Designing a minibinder against HypA

Our target is HypA from a Nitrospinota bacterium, a maturation factor of the family that helps deliver nickel to hydrogenases. The site is a patch of loops offering aromatic rings, prolines and exposed backbone.

The target sequence: MHELAVAQSMMAVVMENAAANNAKKITRIELVVGKLAGVVPDALRFCFETLKEETIAKDAALIIHEVAATAHCATCNLEREVGLYDYFCPTCEGPVFPKGGDELNVKDIEIE

Our starting binder, 90 residues long: QDLVVEVELEFNEERGLYDATLYYRFSDDPEVSENGKKAPFNEDGLAHQFIADENGETYYILLVLNDDGTLTVLISEDEEEAVKEIRKYQ

A model of the two together, with the target as the first chain:
């Protein structure tokens, strides 16, 4: 499962940071998931909740921030939020190049 | 360094059009993209995507699904050139 591999990588980052700060407990984990990252947030949440069960993060609150992508059409001079299939302007059919929305990282952790 | 791109096509039943997935690597040993980047075709048989290397250099990939069933792949390093290239097919 793709989301499991992503969750494992993210958990490794979480544990490295916790160890570097001599954490006894992790109380909150904040993740960033871009809408264009190809990851289903609900599936990622399930994987992450499962992986944290036998760790100092077992009771941590898990916050997943979804990040939109935007694209600019120079011909129409419009900026809009875009999803996975929005690579051509719906008005003029010219190409657009979405920016942002590919984020997939650990934003923050809260420790004791 | 050379950009190597592998293109995988899948018919999308919901859209009635193909979706391409681009897997890429640089010949001088950058990490291979594991997730791929989607490049959905429109009704004109055009799809495009961009890839940034670790130095922030951007590569724009145009895919053209030709009438004879072949796939044309064009790569530009400049957004303005990429737009011009795409518009040749529109």
């Amino acid at each position: 499962m793709h989301e499991l591999a992503v969750a494992q990588s993210m958990m490794a980052v979480v544990m490295e940071n916790a160890a570097a700060n001599n954490a006894k407990k992790i109380t909150r984990i904040e993740l960033v998931v871009g809408k264009l990252a190809g990851v289903v947030p609900d599936a990622l949440r399930f994987c992450f909740e499962t992986l944290k069960e036998e760790t100092i993060a077992k009771d941590a609150a898990l916050i997943i921030h979804e990040v939109a992508a935007t694209a600019h059409c120079a011909t129409c001079n419009l900026e809009r939020e875009v999803g996975l299939y929005d690579y051509f302007c719906p008005t003029c059919e010219g190409p657009v190049f979405p920016k942002g929305g590919d984020e997939l990282n650990v934003k923050d952790i809260e420790i004791e | 360094q050379d950009l190597v791109v592998e293109v995988e096509l899948e018919f999308n039943e919901e859209r009635g059009l193909y979706d391409a997935t681009l897997y890429y690597r640089f010949s001088d040993d950058p990490e291979v993209s594991e997730n791929g980047k989607k490049a959905p075709f429109n009704e004109d048989g055009l799809a495009h995507q961009f890839i940034a290397d670790e130095n922030g250099e951007t590569y724009y990939i145009l895919l053209v699904l030709n009438d004879d069933g072949t796939l044309t792949v064009l790569i530009s390093e400049d957004e303005e050139e990429a737009v011009k290239e795409i518009r040749k097919y529109q």

Every structure and outcome here is computed rather than measured, so take each as a plausible but untested prediction.

At the start, the binder's fourth strand and its helix lie against target Tyr87, Phe88, Pro95 and Phe97, while its loops reach target Tyr85. We compare each mutant with the parent sequence, meaning the best design so far.

Mutant 1. L46G+V83P in the binder is predicted to weaken binding greatly. In the parent, binder Leu46 on the fourth strand rests against target Phe88, and Val83 in the binder's helix covers target Pro95 and Phe97. The mutant cannot be placed reliably on the target. Glycine removes a hydrophobic side chain and proline tends to break helices, so either could be responsible.

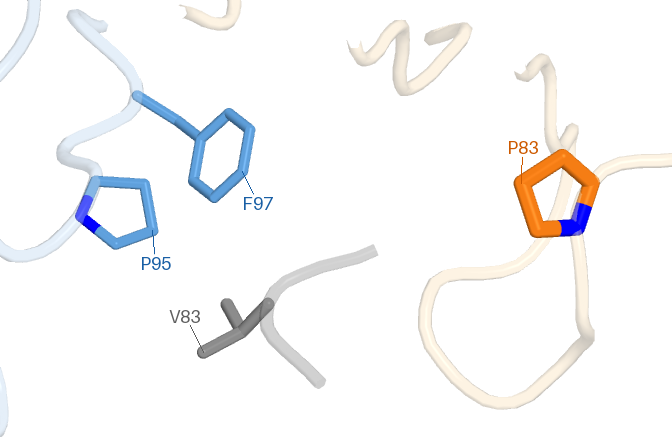
V83P is laid onto the earlier pose, with the old side chain in gray, the new one in orange, and target Pro95 and Phe97 in blue. In every panel, a dashed line is a polar contact in that particular model; some don't hold up in repeat predictions, and the text doesn't count them.

Mutant 2. We look next at H48F, and the predicted call is reduced binding. Binder His48, on the fourth strand, hydrogen-bonds to the backbone of target Tyr87 and Val96 while nestling among Tyr87, Phe88, Pro95 and Phe97. With phenylalanine, no convincing complex emerges. A larger ring that cannot form hydrogen bonds probably fits poorly against this polar backbone.

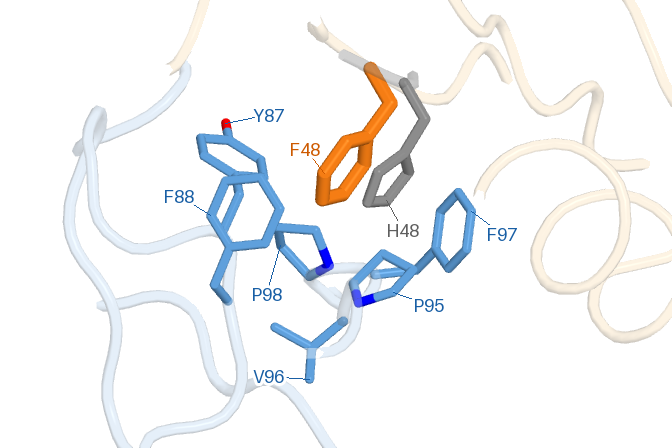
H48F is shown among target Tyr87, Phe88, Pro95, Val96 and Phe97.

Mutant 3. By the model's reckoning, Q90V is a weaker binder than the parent sequence. Gln90, the binder's last residue, hydrogen-bonds to the backbone of target Glu93. Valine's side chain cannot do that, and the mutant's placement is uncertain. In this particular pose, the bond may help tether the end of the chain.

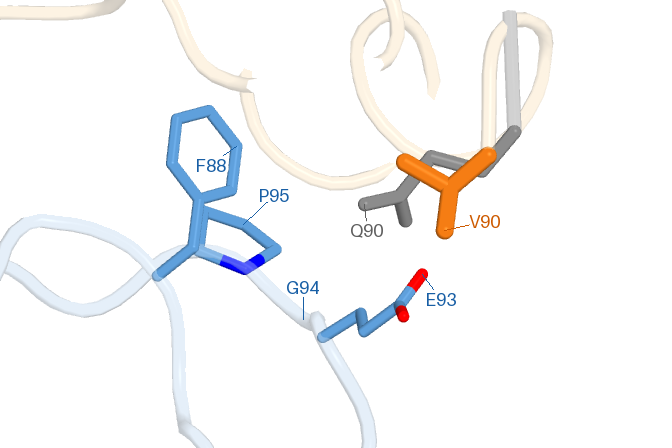
Q90V is laid onto the earlier pose beside target Phe88, Glu93, Gly94 and Pro95.

Mutant 4. According to the prediction, D44K makes the binder no better or worse at holding the target. Asp44, in a binder loop, sits near the similarly charged target Glu93, and lysine turns that repulsion into a salt bridge. Why no gain? Perhaps water screens the charges, as it often does on a protein's surface. We keep Asp44.

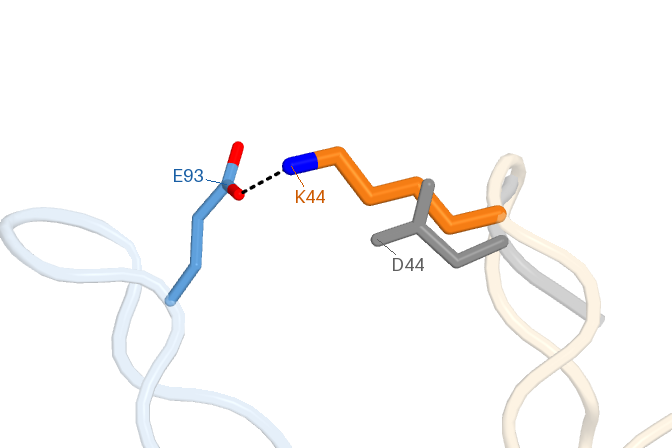
D44K is shown with target Glu93.

Mutant 5. After D19R+E79F, the binder is expected to hold on far more loosely than the parent. Binder Asp19, on the second strand, only grazes target Tyr85, while Glu79 in the helix lies against target Phe97. The mutant has no dependable pose to inspect. Both substitutions remove a negative charge and add bulk, and we cannot separate their effects.

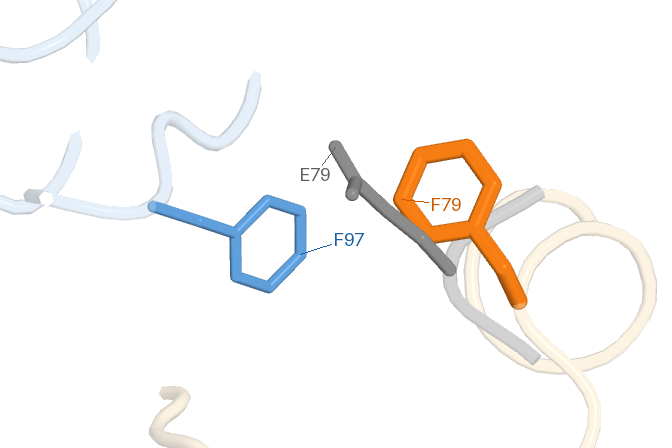
E79F is laid onto the earlier pose next to target Phe97.

Mutant 6. Were the binder to take on H48L+F50K, the predicted result would be essentially no change in binding. The pose, however, is different. Binder Leu48 still touches target Tyr87 and Phe88 but lacks histidine's hydrogen bonds. Along the same strand, Phe50 lies on target Phe97 and Pro98 in the parent, whereas Lys50 meets target Phe88 and forms a salt bridge with Glu93. One set of contacts seems to be traded for another, and the parent stays.

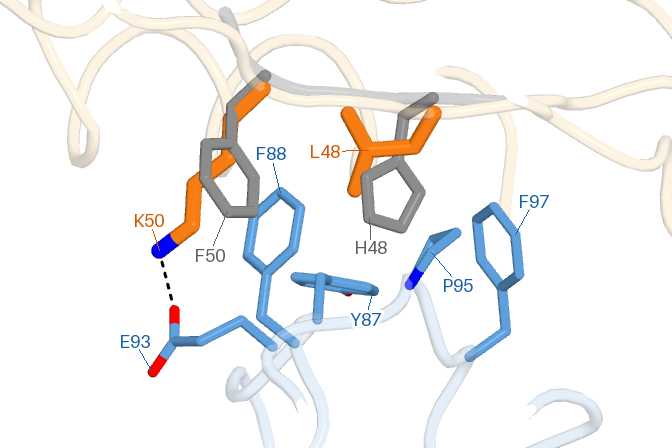
H48L+F50K is shown with the old binder laid onto the new pose, near target Tyr87, Phe88, Glu93, Pro95 and Phe97.

Mutant 7. F50Q in the binder greatly strengthens predicted binding. Where phenylalanine simply leans on target Phe97 and Pro98, glutamine hydrogen-bonds to the backbone of Phe97 and touches Phe97 and Lys99, while its own backbone pairs with that of Pro98. The pose shifts, adding hydrogen bonds from binder Arg15 to target Tyr85 and from binder Tyr24 to target Asp102, and separating binder Asp44 from target Glu93. The likely lesson is that this exposed backbone suits an amide partner. We carry F50Q forward in the new parent sequence.

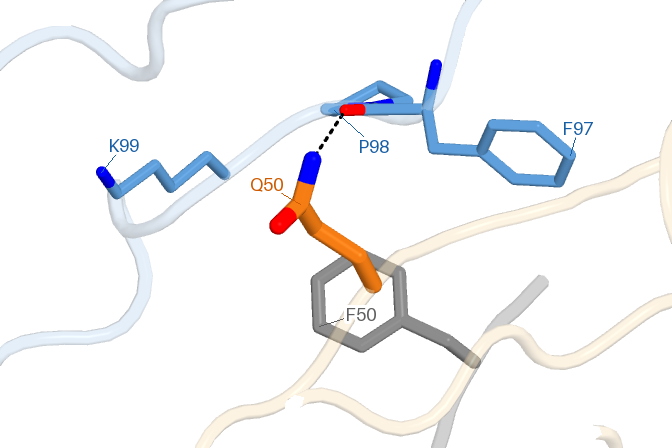
F50Q is shown against target Phe97, Pro98 and Lys99.

Mutant 8. For A82D, the predicted call is sharply reduced binding. Ala82, in the binder's helix, sits against the ring of target Phe97, and with aspartate the model finds no trustworthy arrangement. Burying a carboxylate against a hydrophobic ring, with no partner to replace its water, is probably too costly.

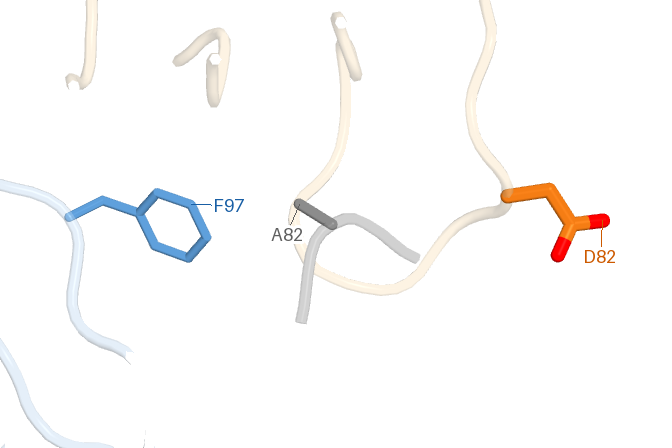
A82D is laid onto the earlier pose beside target Phe97.

Mutant 9. As modelled, Q49I is a much weaker binder than the parent sequence. Binder Gln49, on the fourth strand, rests on target Pro98, whereas isoleucine only brushes Tyr87, Phe97 and Pro98. Binder Lys37 also loses its contacts with target Leu36 and Asp102 and its hydrogen bond to Pro98. The branched side chain may fit badly here and unsettle its neighbours.

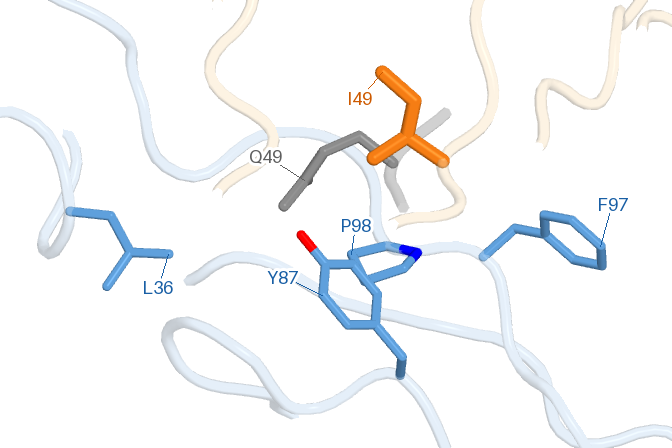
Q49I is shown with target Leu36, Tyr87, Phe97 and Pro98.

Mutant 10. The prediction is that P40N makes the binder worse at holding the target. Pro40, in a binder loop, fits against target Leu84 and Tyr85, and its backbone hydrogen-bonds to target Tyr87. Asparagine keeps the Tyr85 contact and bonds to the backbone of Leu84, but gives up the bond to Tyr87. The hydrogen bonds from binder Arg15 to target Tyr85 and binder Gln50 to target Pro98 go too. Proline's rigidity may be what keeps this region aligned.

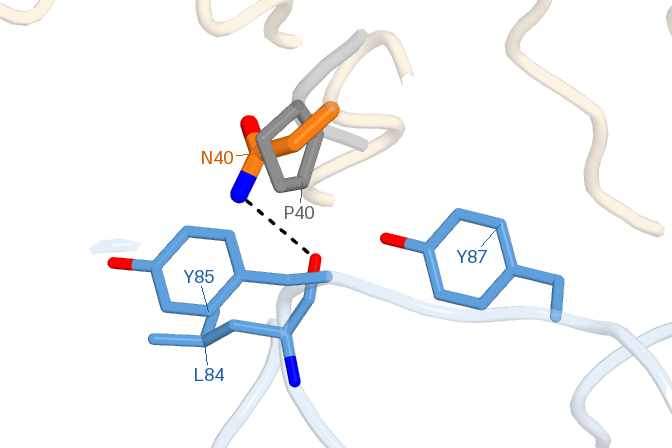
P40N is shown beside target Leu84, Tyr85 and Tyr87.

Mutant 11. After P40E, the modelled binder holds on much more loosely than the parent. Binder Glu40 pairs backbone to backbone with target Tyr85, but loses proline's contacts with Leu84 and Tyr87 and brings a negative charge near target Asp86. The pose shifts, and binder Arg15 and Tyr24 lose their hydrogen bonds to the target. Repulsion plausibly adds to the cost of removing proline.

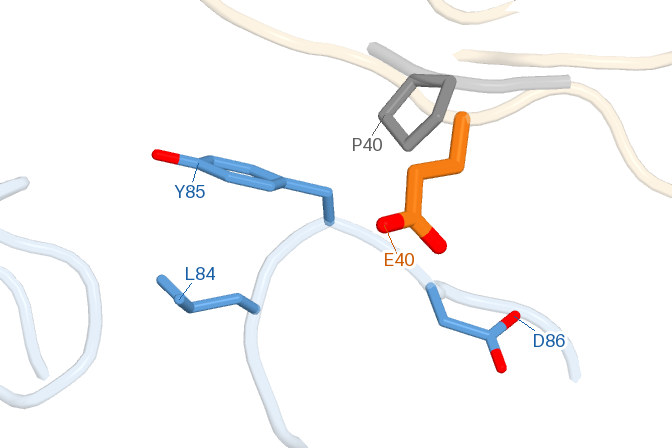
P40E is shown with the old binder laid onto the new pose, near target Leu84, Tyr85 and Asp86.

Mutant 12. Were the binder to take on N42D, we would expect a large loss of binding. Asn42, in the same binder loop, hardly reaches target Phe88. Aspartate instead lies against target Tyr85 in a shifted pose. Some new contacts form, but binder Arg15 lets go of target Tyr85, and binder Tyr24 of target Asp102. Since the two side chains are nearly the same size, the new charge is the likely cause.

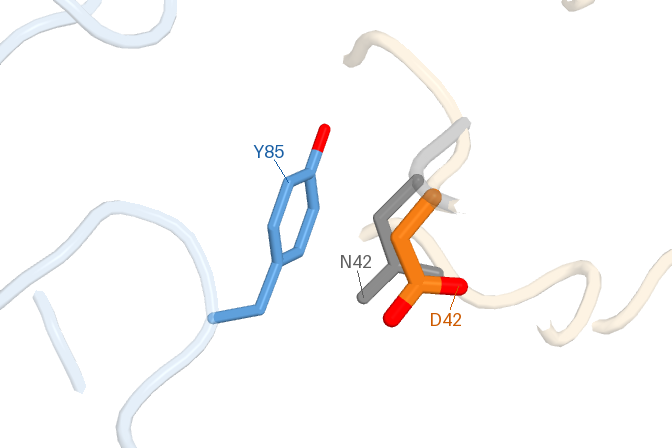
N42D is shown with the old binder laid onto the new pose, next to target Tyr85.

Mutant 13. K37F in the binder severely weakens computed binding. Lys37, on the binder's third strand, stretches along target Leu36 and Asp102 and hydrogen-bonds to the backbone of Pro98 and Gly100. The mutant yields no credible pose. Phenylalanine presumably cannot replace a flexible chain whose charged tip donates hydrogen bonds.

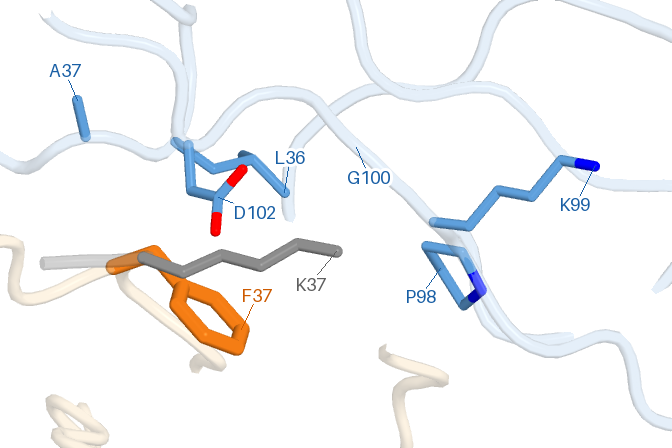
K37F is shown among target Leu36, Pro98, Gly100 and Asp102.

Mutant 14. Turning to G36A+Q90V, the predicted call is enhanced binding. Binder position 36, on the third strand, only skims target Leu36, Ala37 and Asp102 with either residue, and binder position 90 touches target Phe88 before and after. These contacts do not explain the gain. Alanine may steady the strand, and in this parent Gln90 no longer has the hydrogen bond at stake in mutant 3, which may make valine acceptable. We cannot credit either alone, and both enter the parent sequence.

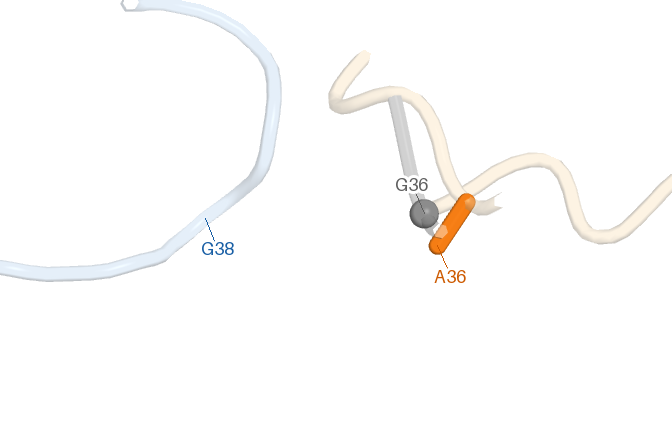
G36A is shown near target Gly38.

Mutant 15. By the model's reckoning, K37R+N42F is a far weaker binder than the parent. Binder Arg37 keeps the hydrogen bonds to target Pro98 and Gly100 and adds a salt bridge with Asp102, though it leaves Leu36. Binder Phe42 presses against target Tyr85, Tyr87 and Phe88, where asparagine makes little contact. Elsewhere, however, binder Gln50 loses its backbone bond to target Pro98, and binder Ala47 and Val83 come away from target Tyr87 and Phe97, respectively. The added bulk may pry the central interface apart, but we cannot say which substitution does so.

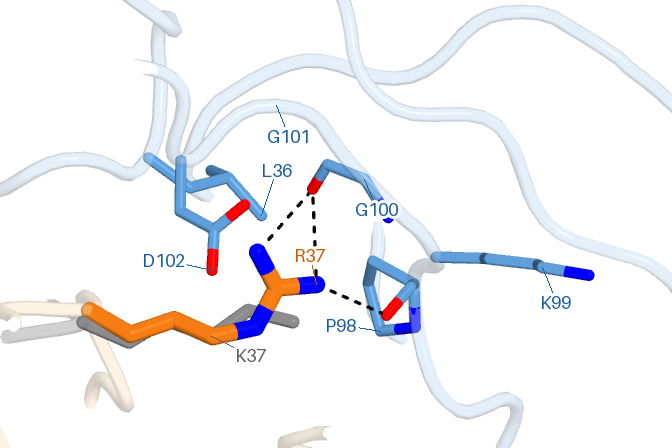
K37R is shown among target Leu36, Pro98, Gly100 and Asp102.

Mutant 16. According to the prediction, P40L makes the binder much worse at holding the target. Binder Leu40 makes a backbone hydrogen bond to target Tyr85 but loses proline's snug fit on Leu84 and Tyr85 and its bond to Tyr87. The pose shifts, costing binder Arg15, Tyr24 and Lys37 contacts as well. Polar, charged and hydrophobic replacements have all fared worse, which points to proline's shape and stiffness.

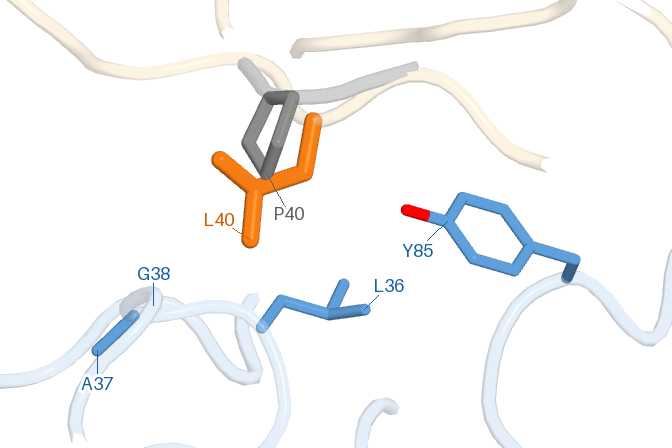
P40L is shown with the old binder laid onto the new pose, near target Leu36, Ala37, Gly38 and Tyr85.

Mutant 17. After N42T, the binder is predicted to hold on more tightly than the parent. Binder Asn42 only grazes target Tyr87 and Phe88, whereas threonine settles against Tyr85 and Tyr87. Binder Lys38 regains a contact with target Leu84, although binder His48 loses its hydrogen bond to the backbone of target Tyr87. A small, neutral side chain with a methyl group seems to suit these rings, without aspartate's charge or phenylalanine's bulk. We keep N42T.

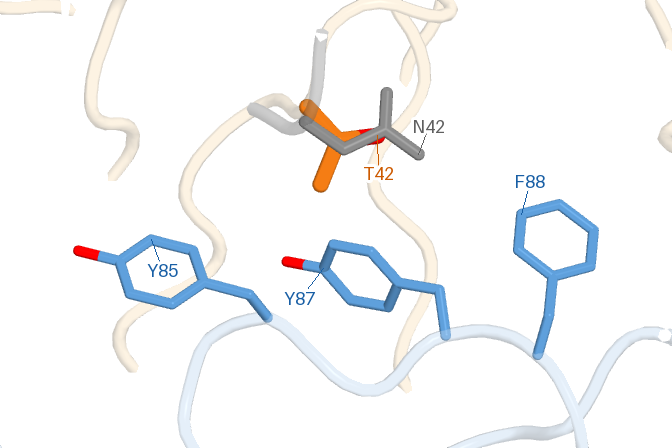
N42T is shown beside target Tyr85, Tyr87 and Phe88.

The best design overall carries G36A+N42T+F50Q+Q90V. It is predicted to bind far better than the start, with a confidently modelled interface.

Its sequence: QDLVVEVELEFNEERGLYDATLYYRFSDDPEVSENAKKAPFTEDGLAHQQIADENGETYYILLVLNDDGTLTVLISEDEEEAVKEIRKYV

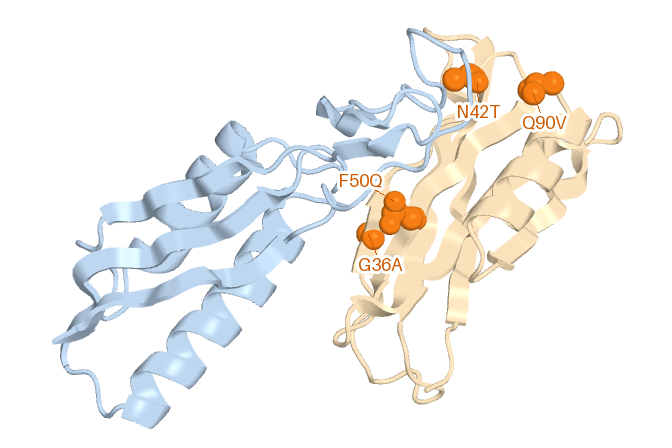
The whole final complex is shown with the target in pale blue, the binder in pale orange, and the side chains that differ from the start as orange spheres.

So what does HypA want from a binder? First, the predictions favor hydrogen-bonding partners for the target's exposed backbone from Val96 to Gly100. The binder supplies these through His48, Lys37 and Gln50, the source of the largest gain, with Gln49 resting on target Pro98 and Tyr24 bonding to target Asp102.

Second, they favor close, mostly nonpolar cover for the target's rings. Binder Ala82, Val83 and Ile86 gather around target Pro95 and Phe97, while a rigid Pro40 and a small, neutral Thr42 on the binder meet target Tyr85 and Tyr87. Binder Ala36 and Val90 are supported only as a pair, with Gln50 already present.

Finally, the predictions argue against negative charge at binder positions 40, 42 and 82, phenylalanine at 37 or 48, isoleucine at 49, and giving up Pro40. An extra salt bridge or a larger contact does not by itself improve predicted binding, so judge each substitution by what happens across the whole interface.